Interviewer: The starting design is an 86-residue minibinder: PSEEVRRAFERLLEEFVRAGREEFPEDADEIASRVKEILDRYLRGEIDAEEVSASVRKLFRAFGLDPSDAYGDFMFELLLILRDAQ

Its target is the 10 kDa chaperonin from Thermomonosporaceae: MAIEEIGLKQGTQTYIDKEMKIGLVGARKGNNDRPPEVALYVKDDRERDLILRPGDTFLVGNQTWRLERVDEAGVDKLGAVFARIE

Folding the sequences together gives this model.
Amino acid sequence: MAIEEIGLKQGTQTYIDKEMKIGLVGARKGNNDRPPEVALYVKDDRERDLILRPGDTFLVGNQTWRLERVDEAGVDKLGAVFARIE
Amino acid sequence: PSEEVRRAFERLLEEFVRAGREEFPEDADEIASRVKEILDRYLRGEIDAEEVSASVRKLFRAFGLDPSDAYGDFMFELLLILRDAQ
Repeated sequence: MAIEEIGLKQGTQTYIDKEMKIGLVGARKGNNDRPPEVALYVKDDRERDLILRPGDTFLVGNQTWRLERVDEAGVDKLGAVFARIE
Repeated sequence: PSEEVRRAFERLLEEFVRAGREEFPEDADEIASRVKEILDRYLRGEIDAEEVSASVRKLFRAFGLDPSDAYGDFMFELLLILRDAQ
């Protein structure tokens, strides 16, 4: 089965299925001293906000996802790419 | 622990008011006041970090400001402060 990936720009949301979604609240690029970080809104049966670094995993319902990277998504916006791993 | 967190909250609120007066000038002071009440409850131990983020999210939704640049910047920094305060 192909690995599912989702890209989000800061300030956007997307549905994982009919009733579950994620939203990229904010993001920061890394530098020599710290990795990039994102603030991710997750809604399944509950709502919560997470701080993630690339490589961190999180649950959406029973699905396991991982933050892959933070990318530039425009002149003044960042984006993030997430992959389903289970 | 709470003294450093209180100072971080004060700086966060100052930045939020400055940005909010540019994006939503009519509501910025009222929103900041309500956010301060939520943060004071956290500092008094009446609510936990998850309740803080949930309350702030609901407040911004009530004013129709989710998503916005000021919301994203504020929520990201708030979540970092709460993570470090554990």

How does the binder sit?

Designer: Every structure and binding change here is a computed prediction, not an observation. Two helices lie across the target's strands. On helix 4, Met75 touches target Val25, Phe76 covers a patch around target Ala27 and Ala39, and Leu79 and Leu80 meet target Ile51. Binder Asp69 and Arg83 form salt bridges with target Lys77 and Glu37. On helix 3, Arg57 and Arg61 pair with target Asp49 and Glu47, and both contact target Tyr41.

Interviewer: Is serine in place of Pro67 a gain or a loss?

Designer: A predicted gain, making this the current lead. The loop proline only grazes target Gly11, whereas serine rests against it, perhaps because a freer backbone can settle closer.

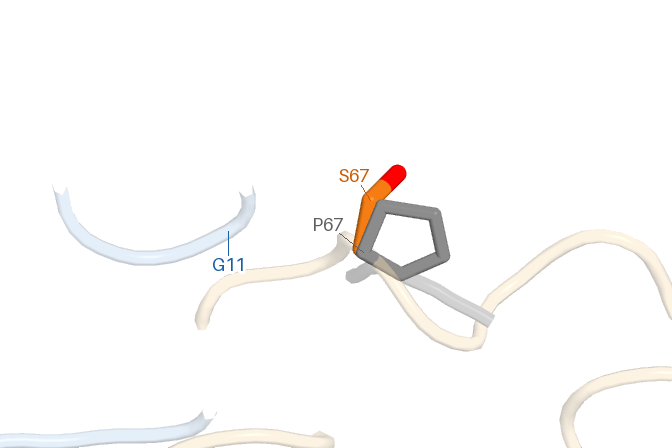
Serine in place of Pro67 by target Gly11, with the old side chain gray, the new one orange and target residues blue. Here and below, any dashes link polar atoms that lie close in one sampled model; only those that persist from model to model count as bonds in the text.

Interviewer: Your verdict on asparagine in place of Met75?

Designer: Much looser, as modelled. Both touch target Val25, but short, polar asparagine probably suits that greasy side chain poorly.

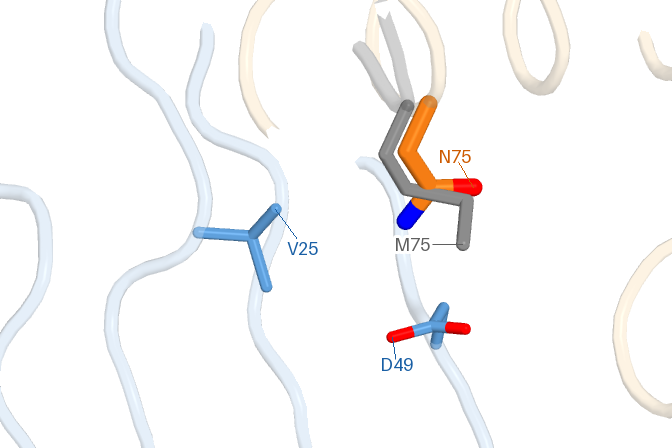
Asparagine in place of Met75, with target Val25 and Asp49.

Interviewer: Is the target held less tightly with leucine in place of Arg57?

Designer: Yes, far less, by prediction. Leucine still touches target Tyr41 but cannot pair with target Asp49, the likely cost. Binder Arg61 also loses its hydrogen bond to that tyrosine.

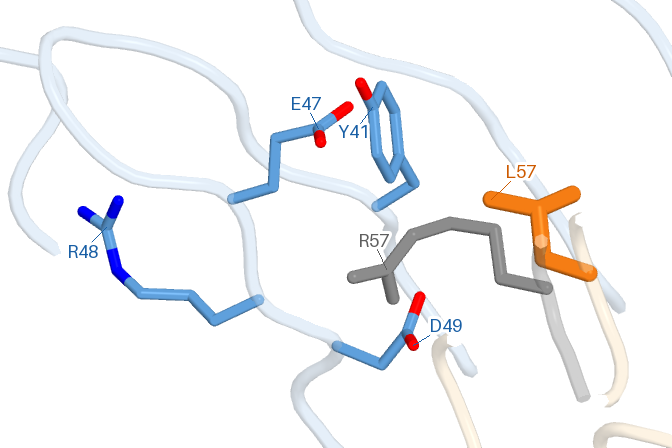
Leucine in place of Arg57, with target Tyr41 and Asp49.

Interviewer: True or false: isoleucine in place of Arg61 weakens binding.

Designer: True, and the computed drop is large. Arginine bridges to target Glu47 and hydrogen-bonds to target Tyr41. Nonpolar isoleucine can do neither and finds no lasting contact.

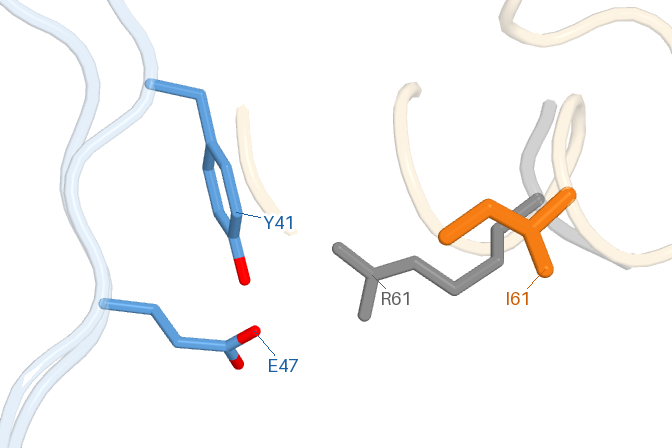
Isoleucine in place of Arg61, with target Tyr41 and Glu47.

Interviewer: This round puts phenylalanine in place of Asp69, arginine in place of Tyr71 and methionine in place of Arg83. Gain or loss?

Designer: A large predicted loss. Phenylalanine finds contacts around target Gly11 and Gln13, and methionine reaches target Ile51. However, the salt bridges to target Lys77 and Glu37 vanish, and binder positions 71 and 75 both leave target Val25. No single edit can be blamed.

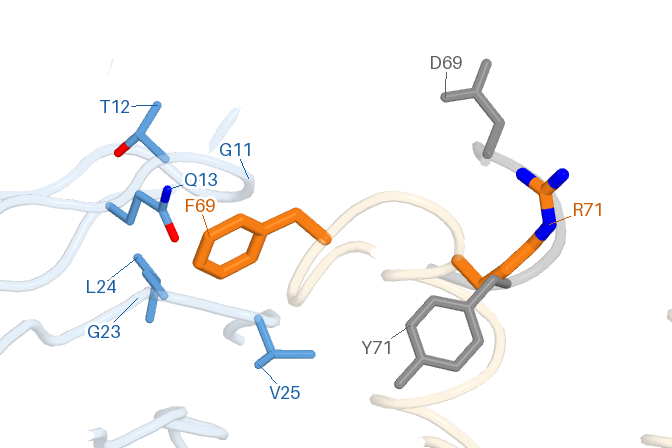
Phenylalanine in place of Asp69 and arginine in place of Tyr71 near target Gly11, Gln13 and Val25, with the old binder overlaid on the new pose.

Interviewer: Alanine in place of Tyr71: tighter, looser or the same?

Designer: Much looser, by prediction. The tyrosine lies against target Val25 and alanine falls short, suggesting that the ring supplies important packing.

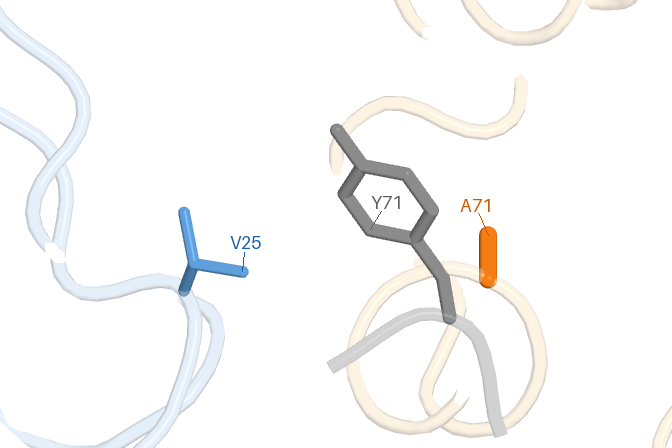
Alanine in place of Tyr71, with target Val25.

Interviewer: Does the grip loosen with tyrosine in place of Asp69, serine in place of Leu79 and arginine in place of Leu80?

Designer: Yes, greatly, as modelled. Arginine pairs with target Glu37 but sits near the like-charged target Arg34 and gives up target Ile51. Serine loses target Asp49, and tyrosine forfeits the bridge to target Lys77. Any of these could contribute.

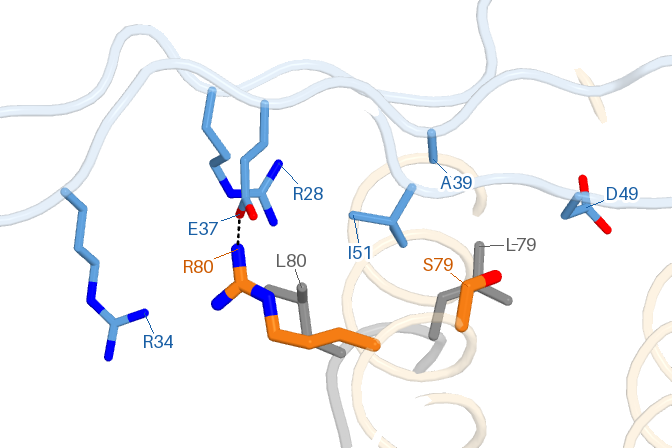
Arginine in place of Leu80 and serine in place of Leu79, with target Arg34, Glu37, Asp49 and Ile51.

Interviewer: True or false: asparagine in place of Arg61 makes a weaker binder.

Designer: True, far weaker in the prediction. Asparagine can form hydrogen bonds, but seems too short to reach target Tyr41 or Glu47.

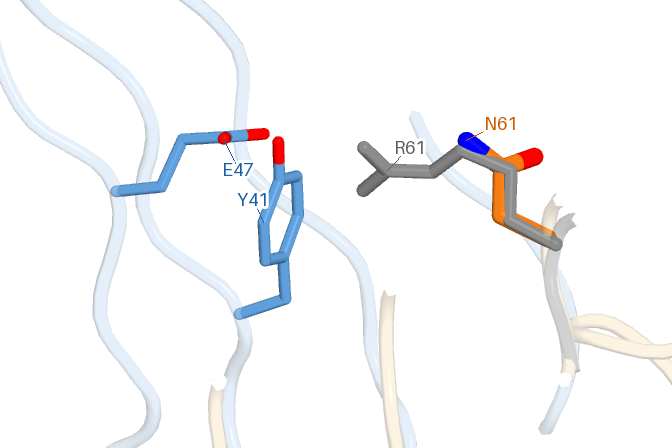
Asparagine in place of Arg61, with target Tyr41 and Glu47.

Interviewer: Would you call alanine in place of Arg61 a gain or a loss?

Designer: A computed loss, with both of arginine's links gone. The contacts don't explain why it costs less than isoleucine or asparagine.

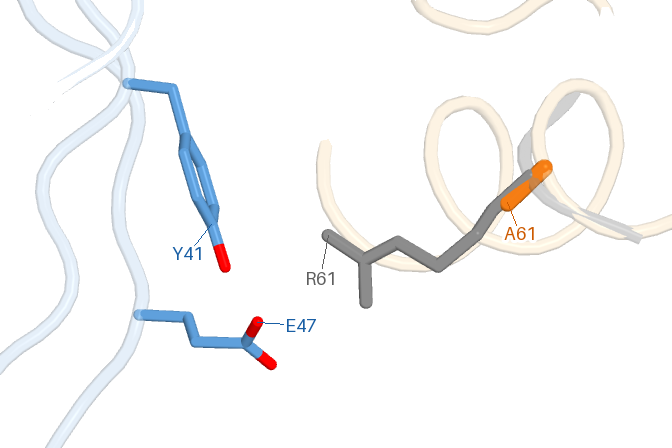
Alanine in place of Arg61, with target Tyr41 and Glu47.

Interviewer: And the verdict on lysine in place of Arg61?

Designer: Looser, as predicted binding goes. Lysine keeps the charge yet holds neither target Glu47 nor Tyr41, so arginine's reach and broad hydrogen-bonding tip probably matter.

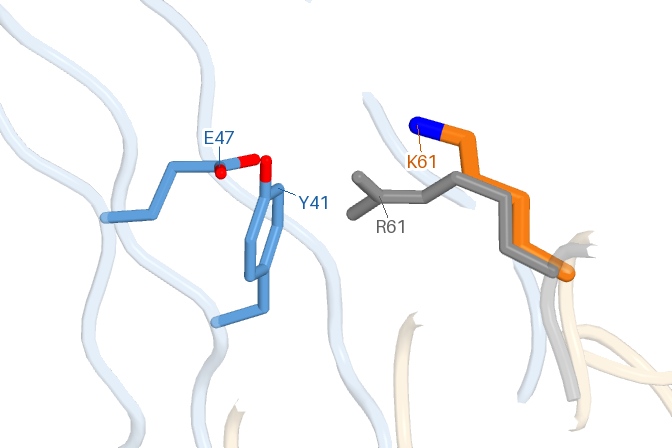
Lysine in place of Arg61, with target Tyr41 and Glu47.

Interviewer: Is the target bound less tightly with leucine in place of Phe76?

Designer: No, more tightly by prediction, so leucine joins Ser67 in the current lead. It keeps target Ala27, Arg28, Val38 and Ala39 while releasing target Glu37 and Ile51. A smaller hydrophobic side chain may fit these strands more comfortably.

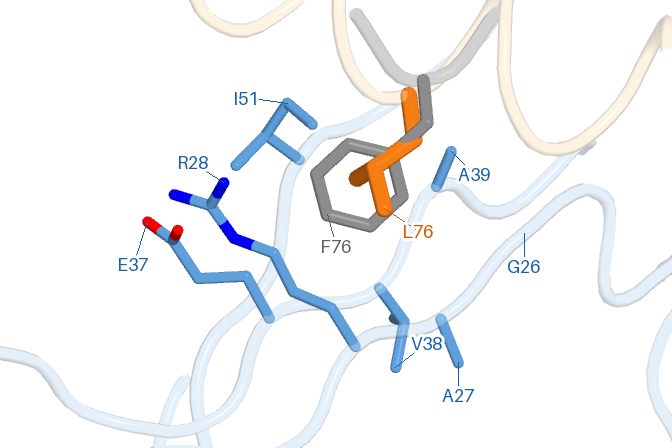
Leucine in place of Phe76, with target Ala27, Arg28, Val38 and Ala39.

Interviewer: True or false: leucine in place of Arg61 weakens this lead.

Designer: True, modelled binding falls. Leucine offers nothing to replace the polar links to target Tyr41 and Glu47.

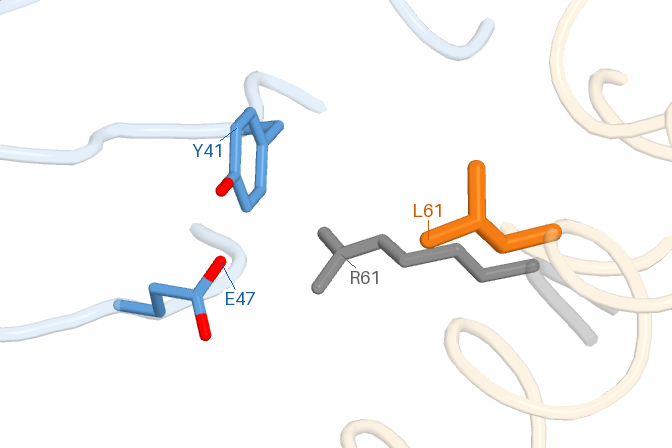
Leucine in place of Arg61, with target Tyr41 and Glu47.

Interviewer: Gain or loss for arginine in place of Ser67, histidine in place of Leu76 and glutamine in place of Glu77?

Designer: A large computed loss. Arginine hydrogen-bonds to target Gln13, and the more polar histidine keeps leucine's neighbours. But glutamine drops binder Glu77's salt bridge to target Arg28, and binder Tyr71 leaves target Val25. This round cannot separate those effects.

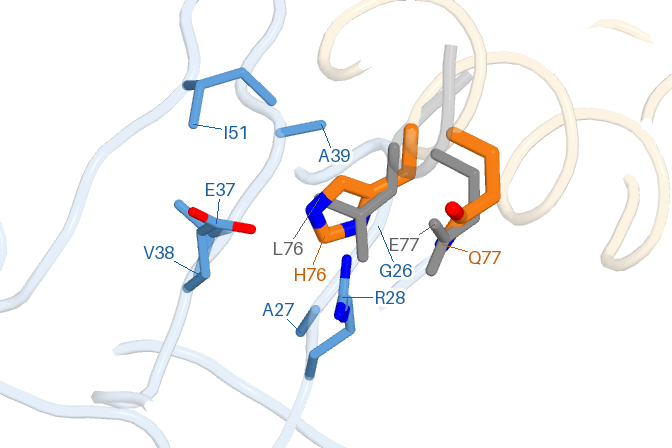
Histidine in place of Leu76 and glutamine in place of Glu77, with target Ala27, Arg28 and Ala39.

Interviewer: On the lead carrying Leu76, is alanine in place of Arg61 tighter, looser or the same?

Designer: Predicted looser again, with the same links to target Tyr41 and Glu47 missing.

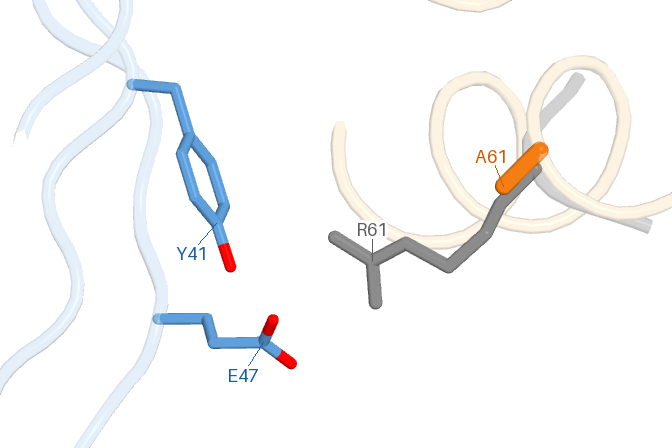
Alanine in place of Arg61, with target Tyr41 and Glu47.

Interviewer: Does binding slacken with alanine in place of Arg61, tyrosine in place of Gly72 and phenylalanine in place of Leu76?

Designer: Yes, as modelled. Tyrosine meets target Gly11 and Val25 and hydrogen-bonds to target Gln13. Yet the bridges to target Glu47 and Arg28 disappear, as does binder Tyr71's packing, and those losses may outweigh the additions.

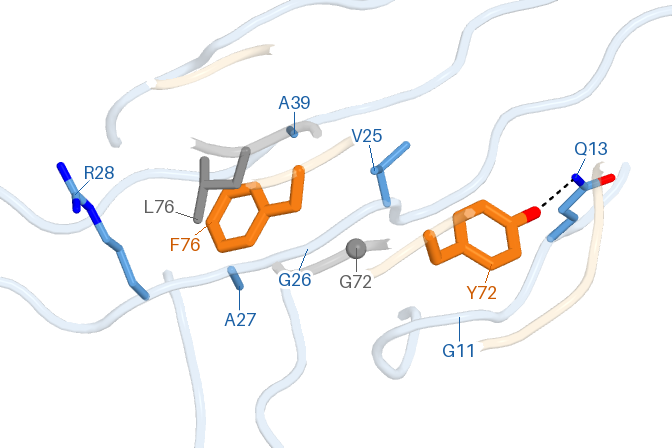
Phenylalanine in place of Leu76 and tyrosine in place of Gly72, with target Gly11, Gln13, Val25 and Ala27.

Interviewer: True or false: tryptophan in place of Leu79 weakens binding.

Designer: True, with a steep predicted fall. Both residues touch target Asp49 and Ile51, so the bulky ring may simply fit badly.

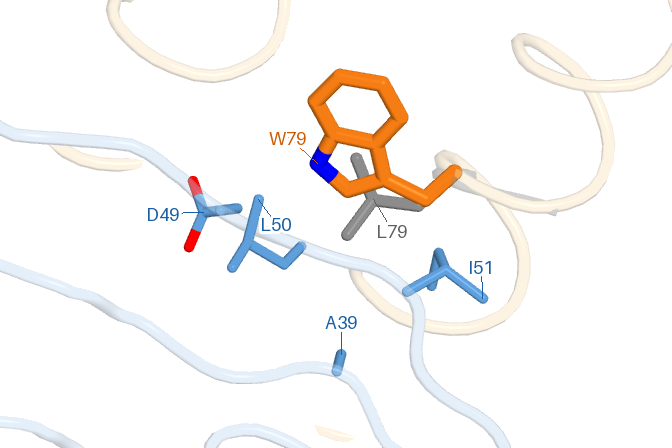
Tryptophan in place of Leu79, with target Asp49 and Ile51.

Interviewer: Is isoleucine in place of Leu79 a gain or a loss?

Designer: A large predicted loss, which the unchanged contacts don't explain. Isoleucine matches leucine's size but branches nearer the backbone, so exact shape may count here.

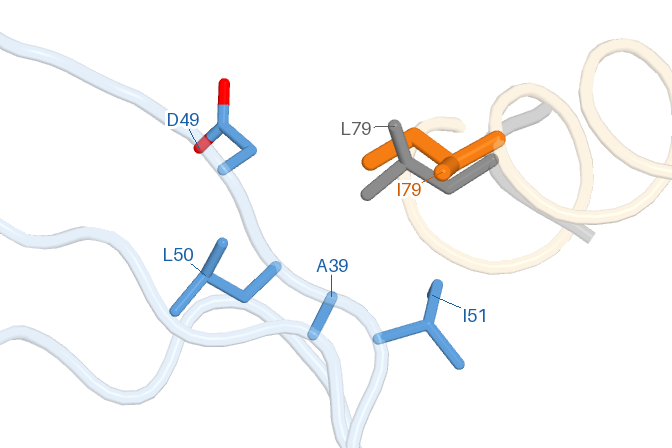
Isoleucine in place of Leu79, with target Asp49 and Ile51.

Interviewer: Your verdict on tyrosine in place of Gly72, alone?

Designer: Looser, as computed. Glycine only brushes the surface, while tyrosine presses on target Gly11 and Val25. It seems to displace other contacts: binder Tyr71 leaves that valine, and the bridge to target Lys77 and hydrogen bond to target Tyr41 break.

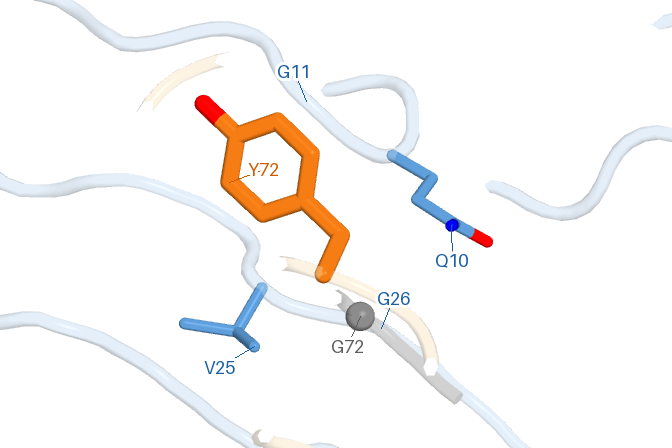
Tyrosine in place of Gly72, with target Gly11 and Val25.

Interviewer: Is the target held less tightly with arginine in place of Glu22, lysine in place of Met75 and valine in place of Leu80?

Designer: No, more tightly by prediction, and all three enter the current lead. Lysine keeps the packing on target Val25 and adds a salt bridge to target Asp49. Valine retains target Ile51, while position 22 has no stable contact before or after. Binder Ser53 gains a hydrogen bond to target Asp49 and binder Leu76 packs more widely, though binder Arg61 loses its hydrogen bond. Lysine is a plausible contributor, but no variant isolates it.

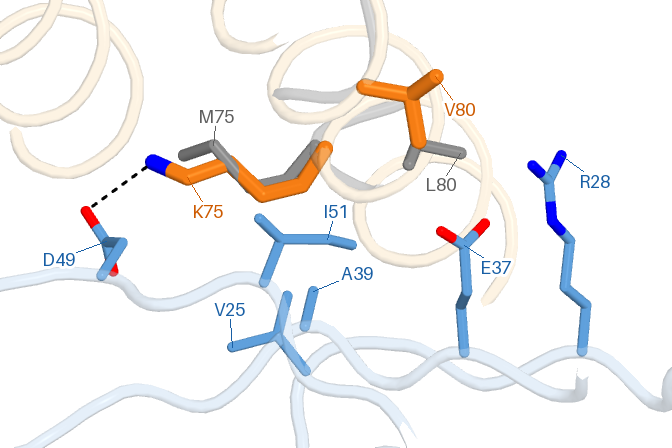
Lysine in place of Met75 and valine in place of Leu80, with target Val25, Asp49 and Ile51.

Interviewer: Which design comes out best overall?

Designer: The one carrying Arg22, Ser67, Lys75, Leu76 and Val80. It is predicted to bind far better than the start, with a confidently modelled interface: PSEEVRRAFERLLEEFVRAGRREFPEDADEIASRVKEILDRYLRGEIDAEEVSASVRKLFRAFGLDSSDAYGDFKLELLVILRDAQ

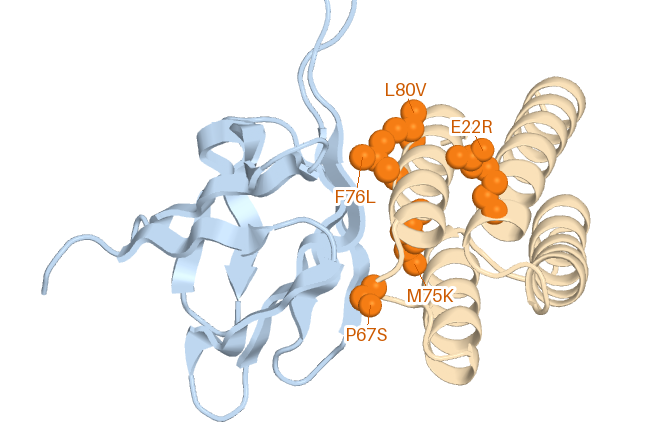
The final complex, with the target pale blue, the binder pale orange and side chains that differ from the start as orange spheres.

Interviewer: What does this target want from a binder?

Designer: The predictions favor closely fitted hydrophobic packing ringed by complementary charges. On helix 4, that means tyrosine at 71 against target Val25, leucine at 76 over target Ala27 and Ala39, and leucine at 79 against target Ile51. Serine suits loop position 67. On helix 3, they favor arginines at 57 and 61, facing target Asp49 and Glu47; even lysine falls short at 61.

Support is less direct for lysine at 75, valine at 80 and the salt bridges from binder Asp69, Glu77 and Arg83, since it comes from combined edits. The predictions argue against a short polar residue at 75, a bulky ring at 72, reshaping position 79, and adding contacts at the expense of established salt bridges and the packing on target Val25.